# Tuning a nanobody against DarP, side chain by side chain

An alanine on a helix of DarP, the dual-action ribosomal maturation protein of Gammaproteobacteria, gets a lot of attention for so small a residue. Our starting nanobody presses leucines against it and also hydrogen-bonds to its backbone.

The target sequence: MSENEEPIEDDEIELVSKTQLKRESLALRDLGATLVALSDQQLKRMPLPENIAAAVSEARRIKKHGALKRQLQYLGKLLRHSDPEPIRLALERLEEGHIEDRARFHRIEQWRDRLLSEGDSALGELVAEHPAVDRQHLRQLLRKAEKERKAEKPPATARVIFKYLRQLIATD

The starting nanobody: QLQLVESGGGLVQAGGSLRLSCTASGSAYLMGWFRQGPGKEREFVAVILVGIGNTYYVDSVKGRFTISRDNAKNTLYLQMNSLKSEDTAVYYCAAKPPSNGLHTYWGKGTRVTVSS

Folding the sequences together gives this model.
């Protein structure tokens, strides 16, 4: 056996492969857990093979944590035997939308807070950036919010101002 | 990357109540609470599956603790009622984002002390 002098360096390769396989198995269980945790609307947008969709649906009905853990292990095995990359890509796109929504949410909060604290100064700047703002309507809301603050009432009008600003400030 | 900030811990007498809060800096699909008592290992307390709202608890806290979430504020809560001395621990918020399924992000913890 002349080719027999290629001794197996499998110990180091196998160790790396076993360690890598263990990390991949944990990642697939976490991927499965993420799928189970999605809303119905989000889950409908996932490119799930039929067996994976059924396993996810079953997991979503489980009431006990121990039984859920066992189902997630099973789901991870199913994911290993299929191509999980389309699913990973779909989840990444979903997260990218969440990041953009958070940034927009933060900008709207900053405007609301500035309007409530700075009044007409902030309103003037808002109108300059967003000429479509209904200046009279927003001034009414700001006056109402100030009355609520002075009367130490819950800040219900601040939530109304936020909703108005969200409609006004499009990120697209 | 994902930052978690807990609050609401403190000293309370047995039988009392506390409400813990955790505000997350980003999206997560799994959020939960763990705790570490003196000289003990960190243990699971409760988890919420964010998208569908399902909740799961360790048996020792069922009926006493309630996990919930305010989606608009991206804030996780743990309402702790009928507290016992064995509930004394540092409580940690934990979350898994969708883009990094291997990594659990942890808060710094909030201390709960239940006096007998």
């Amino acid at each position: 056996m002349s080719e027999n002098e290629e001794p197996i360096e499998d110990d180091e390769i196998e160790l790396v492969s076993k360690t890598q396989l263990k990390r991949e198995s944990l990642a697939l269980r976490d991927l499965g857990a993420t799928l189970v945790a999605l809303s119905d609307q989000q889950l409908k947008r996932m490119p799930l093979p039929e067996n994976i969709a059924a396993a996810v649906s079953e997991a979503r009905r489980i009431k006990k944590h121990g039984a859920l853990k066992r189902q997630l292990q099973y789901l991870g095995k199913l994911l290993r035997h299929s191509d999980p990359e389309p699913i990973r890509l779909a989840l990444e796109r979903l997260e990218e939308g969440h990041i953009e929504d958070r940034a927009r949410f933060h900008r709207i909060e900053q405007w609301r807070d500035r309007l409530l604290s700075e009044g007409d100064s902030a309103l003037g700047e808002l109108v300059a950036e967003h000429p479509a703002v209904d200046r009279q309507h927003l001034r009414q809301l700001l006056r109402k919010a100030e009355k609520e603050r002075k009367a130490e009432k819950p800040p219900a009008t601040a939530r109304v101002i936020f909703k108005y600003l969200r409609q006004l400030i499009a990120t697209d | 990357q994902l930052q978690l900030v807990e609050s609401g811990g403190g000293l309370v007498q047995a039988g009392g109540s506390l409400r813990l809060s955790c505000t997350a800096s980003g999206s997560a699909y799994l959020m939960g609470w763990f705790r570490q008592g003196p000289g003990k290992e960190r243990e699971f307390v409760a988890v919420i599956l964010v998208g569908i709202g399902n909740t799961y608890y360790v048996d020792s806290v069922k009926g006493r603790f309630t996990i919930s979430r305010d989606n608009a504020k991206n804030t996780l809560y743990l309402q702790m009622n009928s507290l016992k001395s064995e509930d004394t621990a540092v409580y940690y918020c934990a979350a898994k984002p969708p883009s990094n399924g291997l990594h659990t992000y942890w808060g710094k913890g909030t201390r709960v002390t239940v006096s007998s």

That alanine is target Ala37. The binder also reaches along its helix to Asp30, across to the stretch from Arg60 to Leu68, and over to Glu95 on another helix. Numbering is sequential along each chain and follows no antibody scheme.

Every structure and every effect on binding here is computed, not measured. Each design is built on and compared with the parent, the best sequence so far.

## 1. G51E

With G51E, the nanobody is likely a poorer binder than the parent. Binder Gly51, in CDR2, makes the backbone hydrogen bond to target Ala37. With glutamate there, the complex cannot be modelled reliably. Such a close approach may leave little room for a side chain.

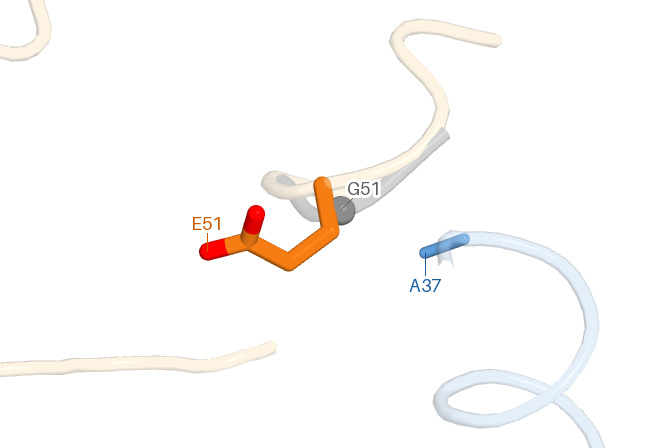
G51E near target Ala37, with the parent overlaid on the new pose, the old residue in gray, the new in orange and the target's in blue. Only one of the repeated predictions is pictured each time, with dashes for its possible hydrogen bonds; the text counts only contacts that most of the models share.

## 2. Y56F

If we introduce Y56F, we can expect looser binding. Binder Tyr56, at the edge of CDR2, lies against target Lys63, Lys64, His65 and Leu68 and hydrogen-bonds to the backbone of Ile62. Phenylalanine lacks only the hydroxyl, yet the binder's placement becomes uncertain, which suggests that this hydrogen bond matters.

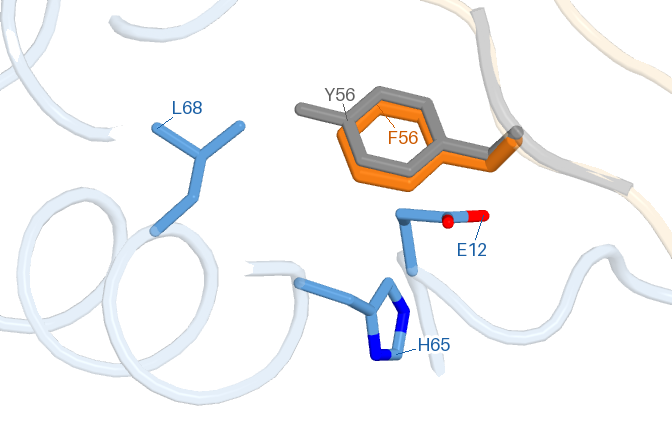
Y56F with target Glu12, His65 and Leu68, the parent overlaid on the new pose.

## 3. Y29W and G51Y

The Y29W and G51Y variant is predicted to be less able to bind DarP. In the parent, Tyr29 of CDR1 rests on target Thr34 and Leu38, while binder Gly51 meets target Ala37. Both positions gain bulk and no dependable pose emerges, so their effects cannot be separated.

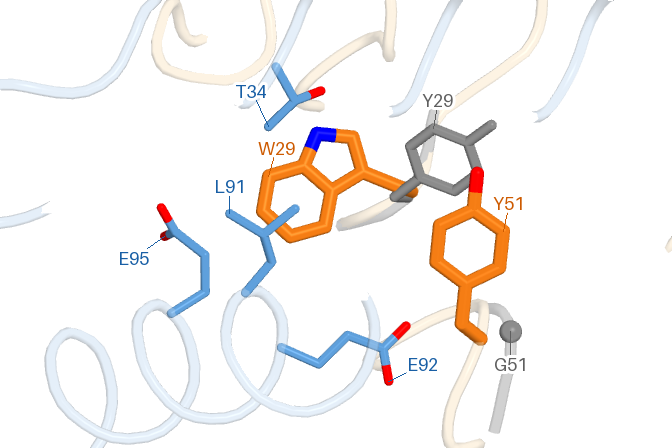
Y29W and G51Y with target Thr34, Leu91, Glu92 and Glu95, the parent overlaid.

## 4. G51Q

G51Q is expected to come out behind the parent. Glutamine resembles glutamate without the charge, and it too leaves the fit against target Ala37 unresolved. Charge alone therefore seems an unlikely explanation at binder position 51. Glycine's small size or backbone freedom is a better candidate.

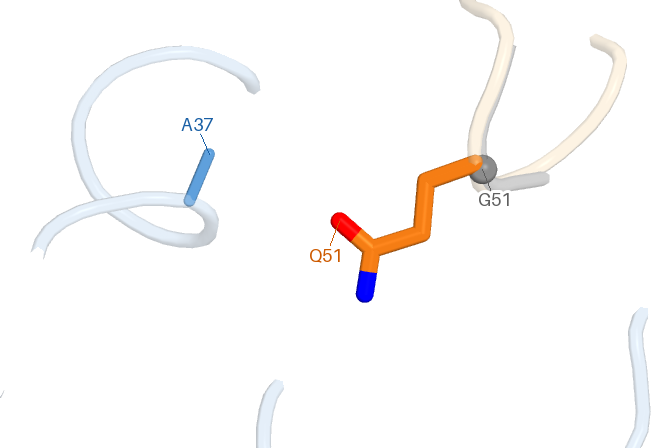
G51Q beside target Ala37, the parent overlaid.

## 5. Y29I and Y56D

Carrying Y29I and Y56D, the binder is predicted to attach less firmly, and its new contacts cannot be trusted. Aspartate at binder position 56 has neither the ring that lay against target His65 and Leu68 nor tyrosine's reach toward Ile62. That is a plausible cause, though the isoleucine is not tested alone.

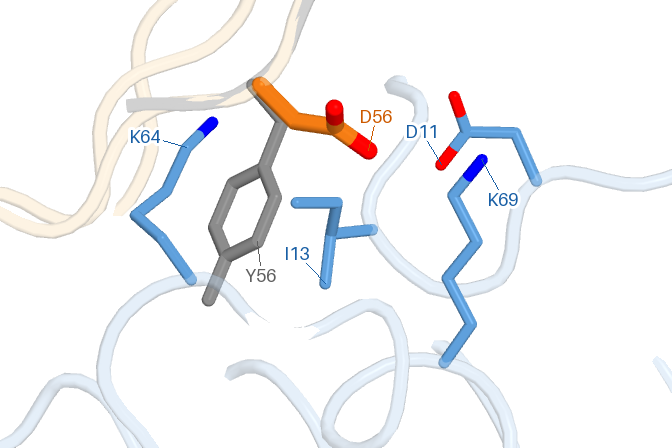
Y56D with target Asp11, Ile13, Lys64 and Lys69, the parent overlaid.

## 6. G101H

Once G101H is in the sequence, predicted affinity is lower. Binder Gly101, in CDR3, only grazes target Asp30. Histidine could in principle pair with that carboxylate, but no convincing arrangement appears, and the contacts do not explain the loss.

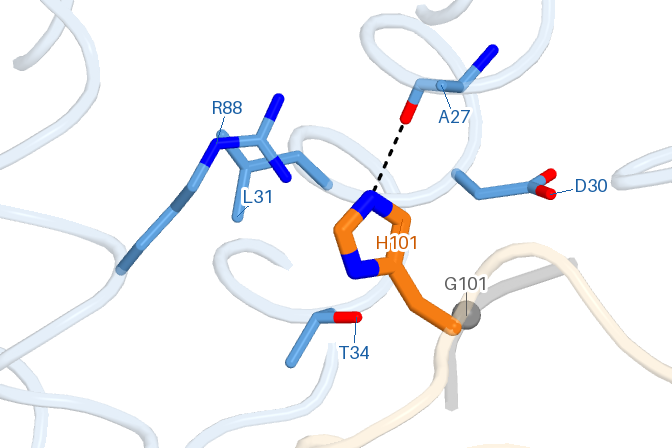
G101H with target Ala27, Asp30, Leu31, Thr34 and Arg88.

## 7. Y29W and S99N

Y29W with S99N likely makes a poorer binder than the parent. Binder Ser99, in CDR3, touches and hydrogen-bonds to target Glu95. Asparagine changes the reach of that polar group, while tryptophan enlarges the ring that faced target Thr34. The modelled pose is unreliable, and either could be responsible.

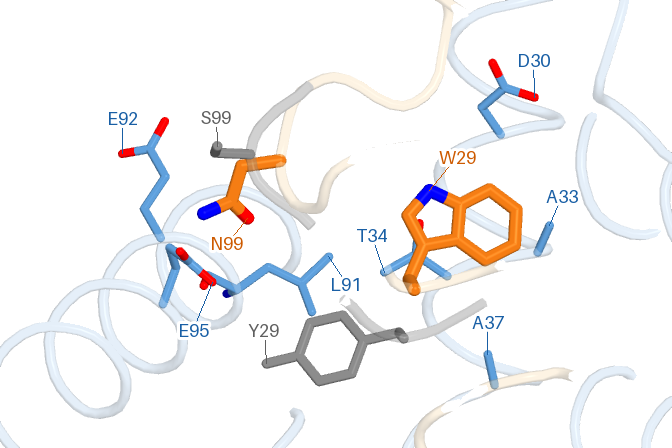
Y29W and S99N with target residues including Thr34, Ala37, Leu91 and Glu95.

## 8. N54Y and L102I

If we introduce N54Y and L102I, the prediction is looser binding. Binder Asn54, in CDR2, hydrogen-bonds to the backbone of target Arg60, and binder Leu102, in CDR3, leans on target Ala27. Tyrosine may be too long to keep that bond, but with paired substitutions and no settled pose, the cause stays open.

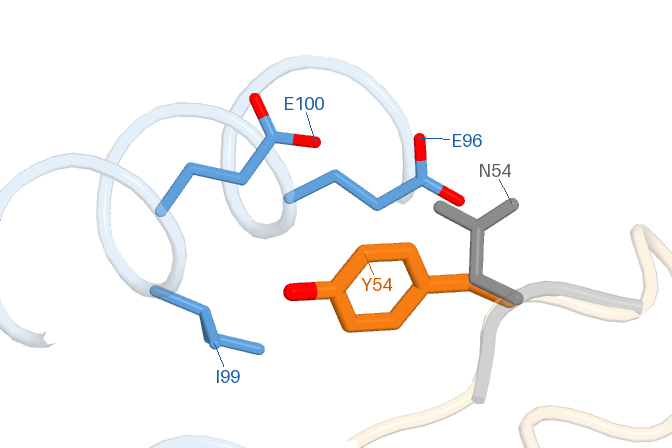
N54Y with target Glu96, Ile99 and Glu100, the parent overlaid.

## 9. Y29W

Y29W alone is predicted to leave the nanobody less able to bind. Tryptophan is thus enough to unsettle the modelled complex, perhaps because it is too bulky for tyrosine's place on target Thr34 and Leu38. It follows that designs 3 and 7 say little about G51Y or S99N individually.

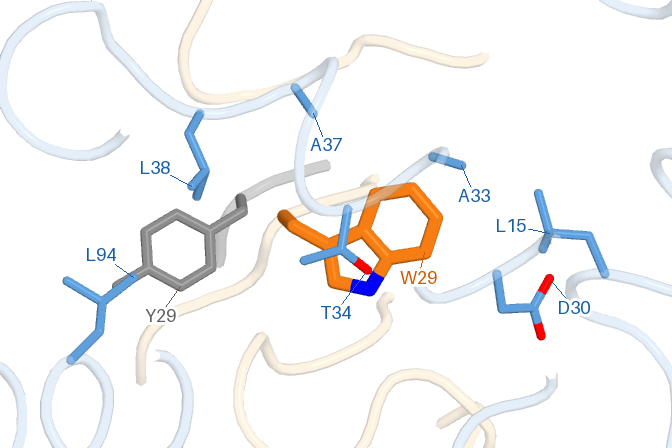
Y29W with target residues including Ala33, Thr34, Ala37 and Leu38.

## 10. G26Q and I52E

G26Q with I52E is expected to fall behind the parent. Binder Gly26, in CDR1, has no consistent contact with DarP, whereas Ile52, in CDR2, sits against target Arg60. Glutamate might seem a natural partner for arginine, but no reliable pose supports a salt bridge. Lost hydrophobic packing or a stiffer CDR1 could each contribute.

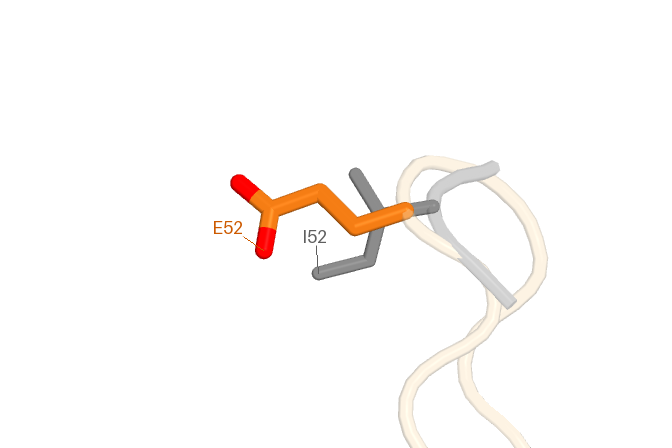
I52E with the parent overlaid and no target residue close enough to draw.

## 11. V47N

With V47N, the binder is predicted to hold DarP less firmly. Binder Val47, at the base of CDR2, just brushes target His65, too light a contact to explain the result. The variant's placement is uncertain, and asparagine may be a poorer support for the strand leading into the loop.

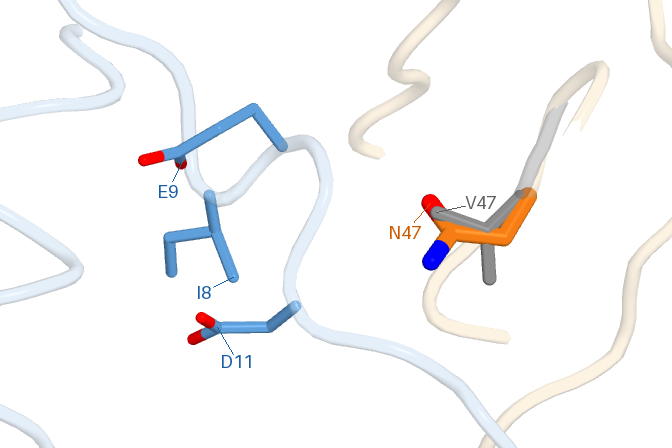
V47N with target Ile8, Glu9 and Asp11, the parent overlaid.

## 12. Y29V

Once Y29V is in place, predicted affinity is higher. Binder Val29 keeps the contact with target Thr34 and gives up the one with Leu38, so touching more residues is not always better. Set beside tryptophan, this suggests that a compact side chain seats CDR1 more comfortably on the helix. This design becomes the parent.

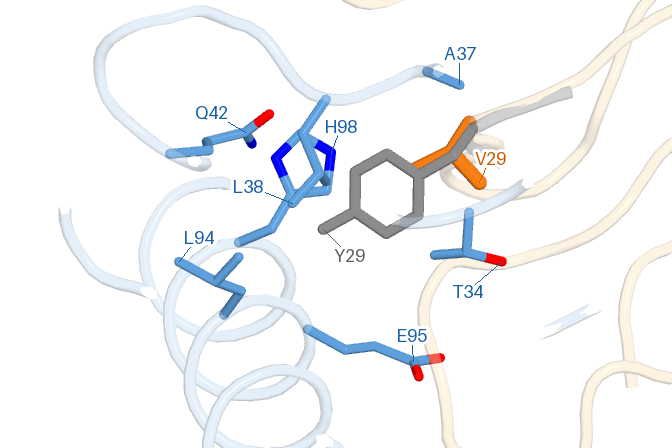
Y29V with target residues including Thr34, Ala37, Leu38 and Leu94.

## 13. L49G and Y56L

L49G with Y56L likely gives a far poorer binder than the parent. Glycine removes the CDR2 side chain that covered target Ala37, and leucine lacks the hydroxyl that binder Tyr56 offered target Ile62. No trustworthy pose remains, perhaps because separate footholds are disturbed at once. Neither substitution is kept.

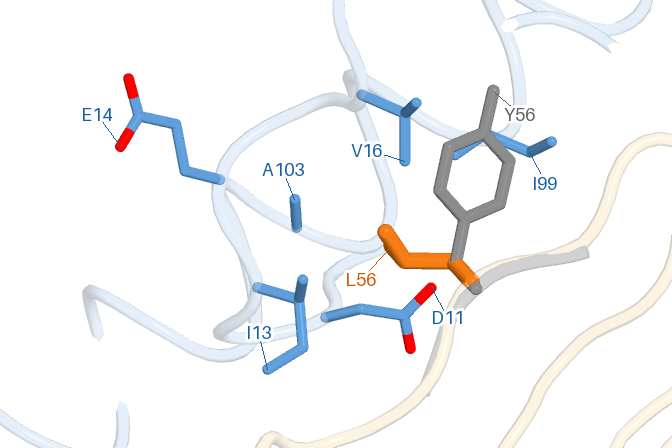
Y56L with target residues including Asp11, Ile13, Val16 and Ile99, the parent overlaid.

## 14. P98L

If we introduce P98L, we can expect tighter binding. Binder Pro98, in CDR3, touches target Glu95. Leucine holds that contact and extends to target Leu94, and this added hydrophobic packing is a likely source of the gain. P98L joins Y29V in the parent.

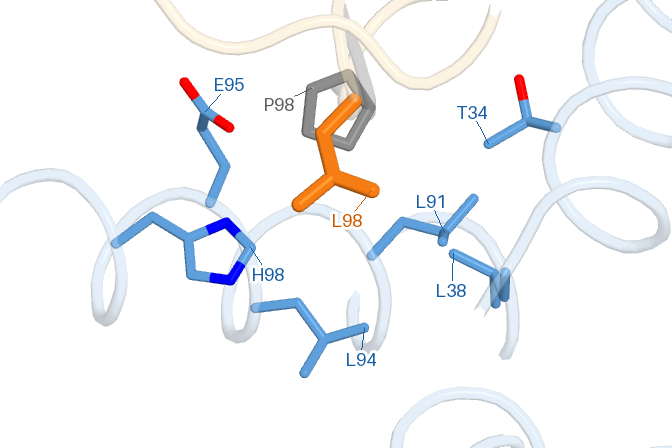
P98L in the binder with target residues including Leu91, Leu94, Glu95 and His98.

## 15. K96Y

The K96Y variant is predicted to be far less able to bind. Binder Lys96, in CDR3, forms a salt bridge with target Asp30. Tyrosine still touches the aspartate but brings no positive charge. The pose shifts, and binder Leu98 picks up a contact with target His98, which apparently cannot make up for the lost ion pair. Lysine stays.

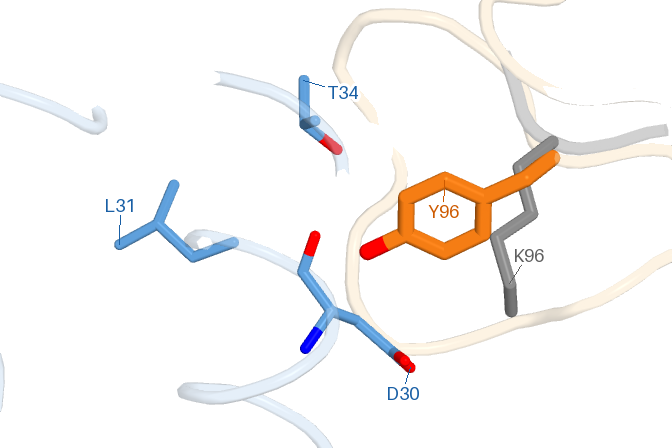
K96Y with target Asp30, Leu31 and Thr34.

## 16. G101I and L102G

G101I with L102G is expected to come out ahead of the parent. The pair moves a hydrophobic side chain one step along CDR3. Where glycine only skimmed target Asp30 and Thr34, binder Ile101 nestles against Asp30 and Leu31. Binder Gly102 gives up leucine's contact with target Ala27 and lightly touches Asp30.

Elsewhere, binder Ile52 gains packing and a backbone hydrogen bond with target Ala37, and binder Leu98 reaches target Leu91. The contrast with G101H could reflect isoleucine's hydrophobic shape or room freed by the neighboring glycine, so neither substitution gets sole credit. Both are carried forward.

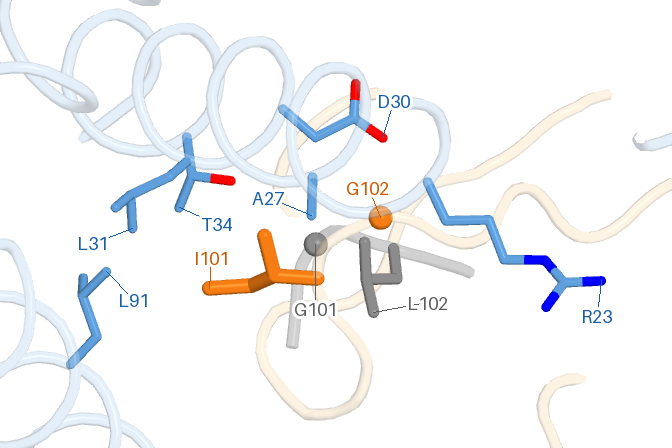
G101I and L102G with target residues including Ala27, Asp30, Leu31 and Thr34.

## 17. L49F and Y56M

Carrying L49F and Y56M, the binder is predicted to attach less firmly. Binder Phe49 keeps the contact with target Ala37 and adds Val36 and Leu68, but binder Ile52 loses its packing against Ala37. Binder Met56 preserves tyrosine's packing partners without the hydrogen bond to target Ile62. That echoes Y56F, although crowding by Phe49 may contribute too. The parent stands.

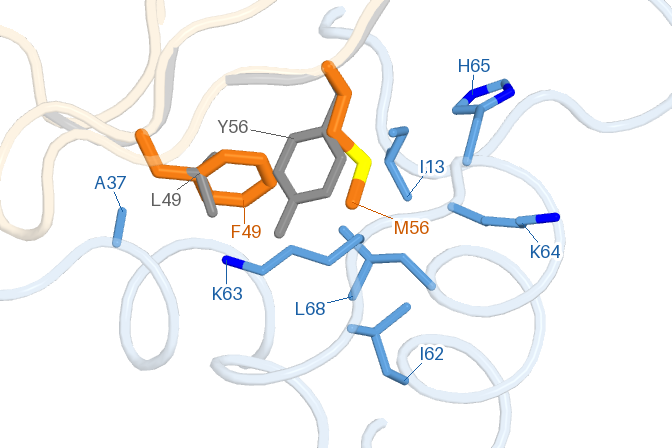
L49F and Y56M with target residues including Ala37, Ile62, His65 and Leu68, the parent overlaid.

## What DarP wants from a binder

The best of the series is design 16, which carries Y29V, P98L, G101I and L102G. It is predicted to bind far better than the starting nanobody, and its interface is modelled with confidence.

Its sequence: QLQLVESGGGLVQAGGSLRLSCTASGSAVLMGWFRQGPGKEREFVAVILVGIGNTYYVDSVKGRFTISRDNAKNTLYLQMNSLKSEDTAVYYCAAKPLSNIGHTYWGKGTRVTVSS

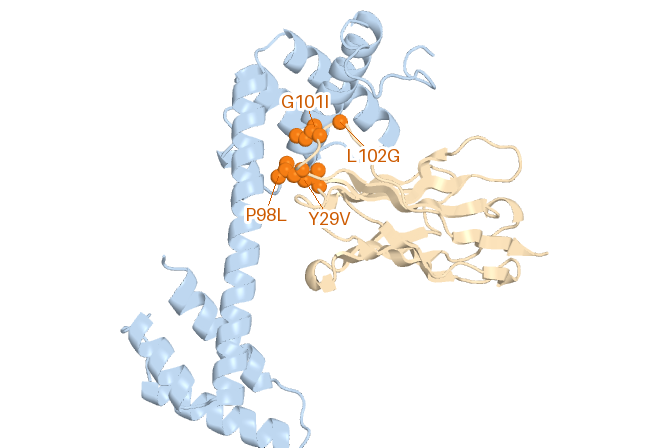
The final complex, with DarP in pale blue, the binder in pale orange and side chains that differ from the start as orange spheres.

Around target Ala37, the predictions favor a close fit. Binder Gly51 and Ile52 supply backbone hydrogen bonds, with Leu30 and Leu49 packed alongside. Nearby, a compact valine at binder position 29 suits target Thr34 better than tyrosine or tryptophan does.

Along target Arg60 to Leu68, they favor packing combined with hydrogen bonds to the target's backbone. Binder Tyr56 provides both, and every design that replaces it ranks lower. Binder Asn54 bonds to target Arg60, and framework Phe44 rests on target His65.

In CDR3, they favor a positive Lys96 opposite target Asp30 and aliphatic side chains facing the target's leucines. Binder Leu98 meets target Leu91 and Leu94, while binder Ile101, with glycine beside it, meets target Leu31.

The changes to avoid, on these predictions, are a long side chain at binder position 51, a large ring at 29, asparagine at 47, histidine at 101 next to Leu102, and the loss of either the hydroxyl at 56 or the charge at 96.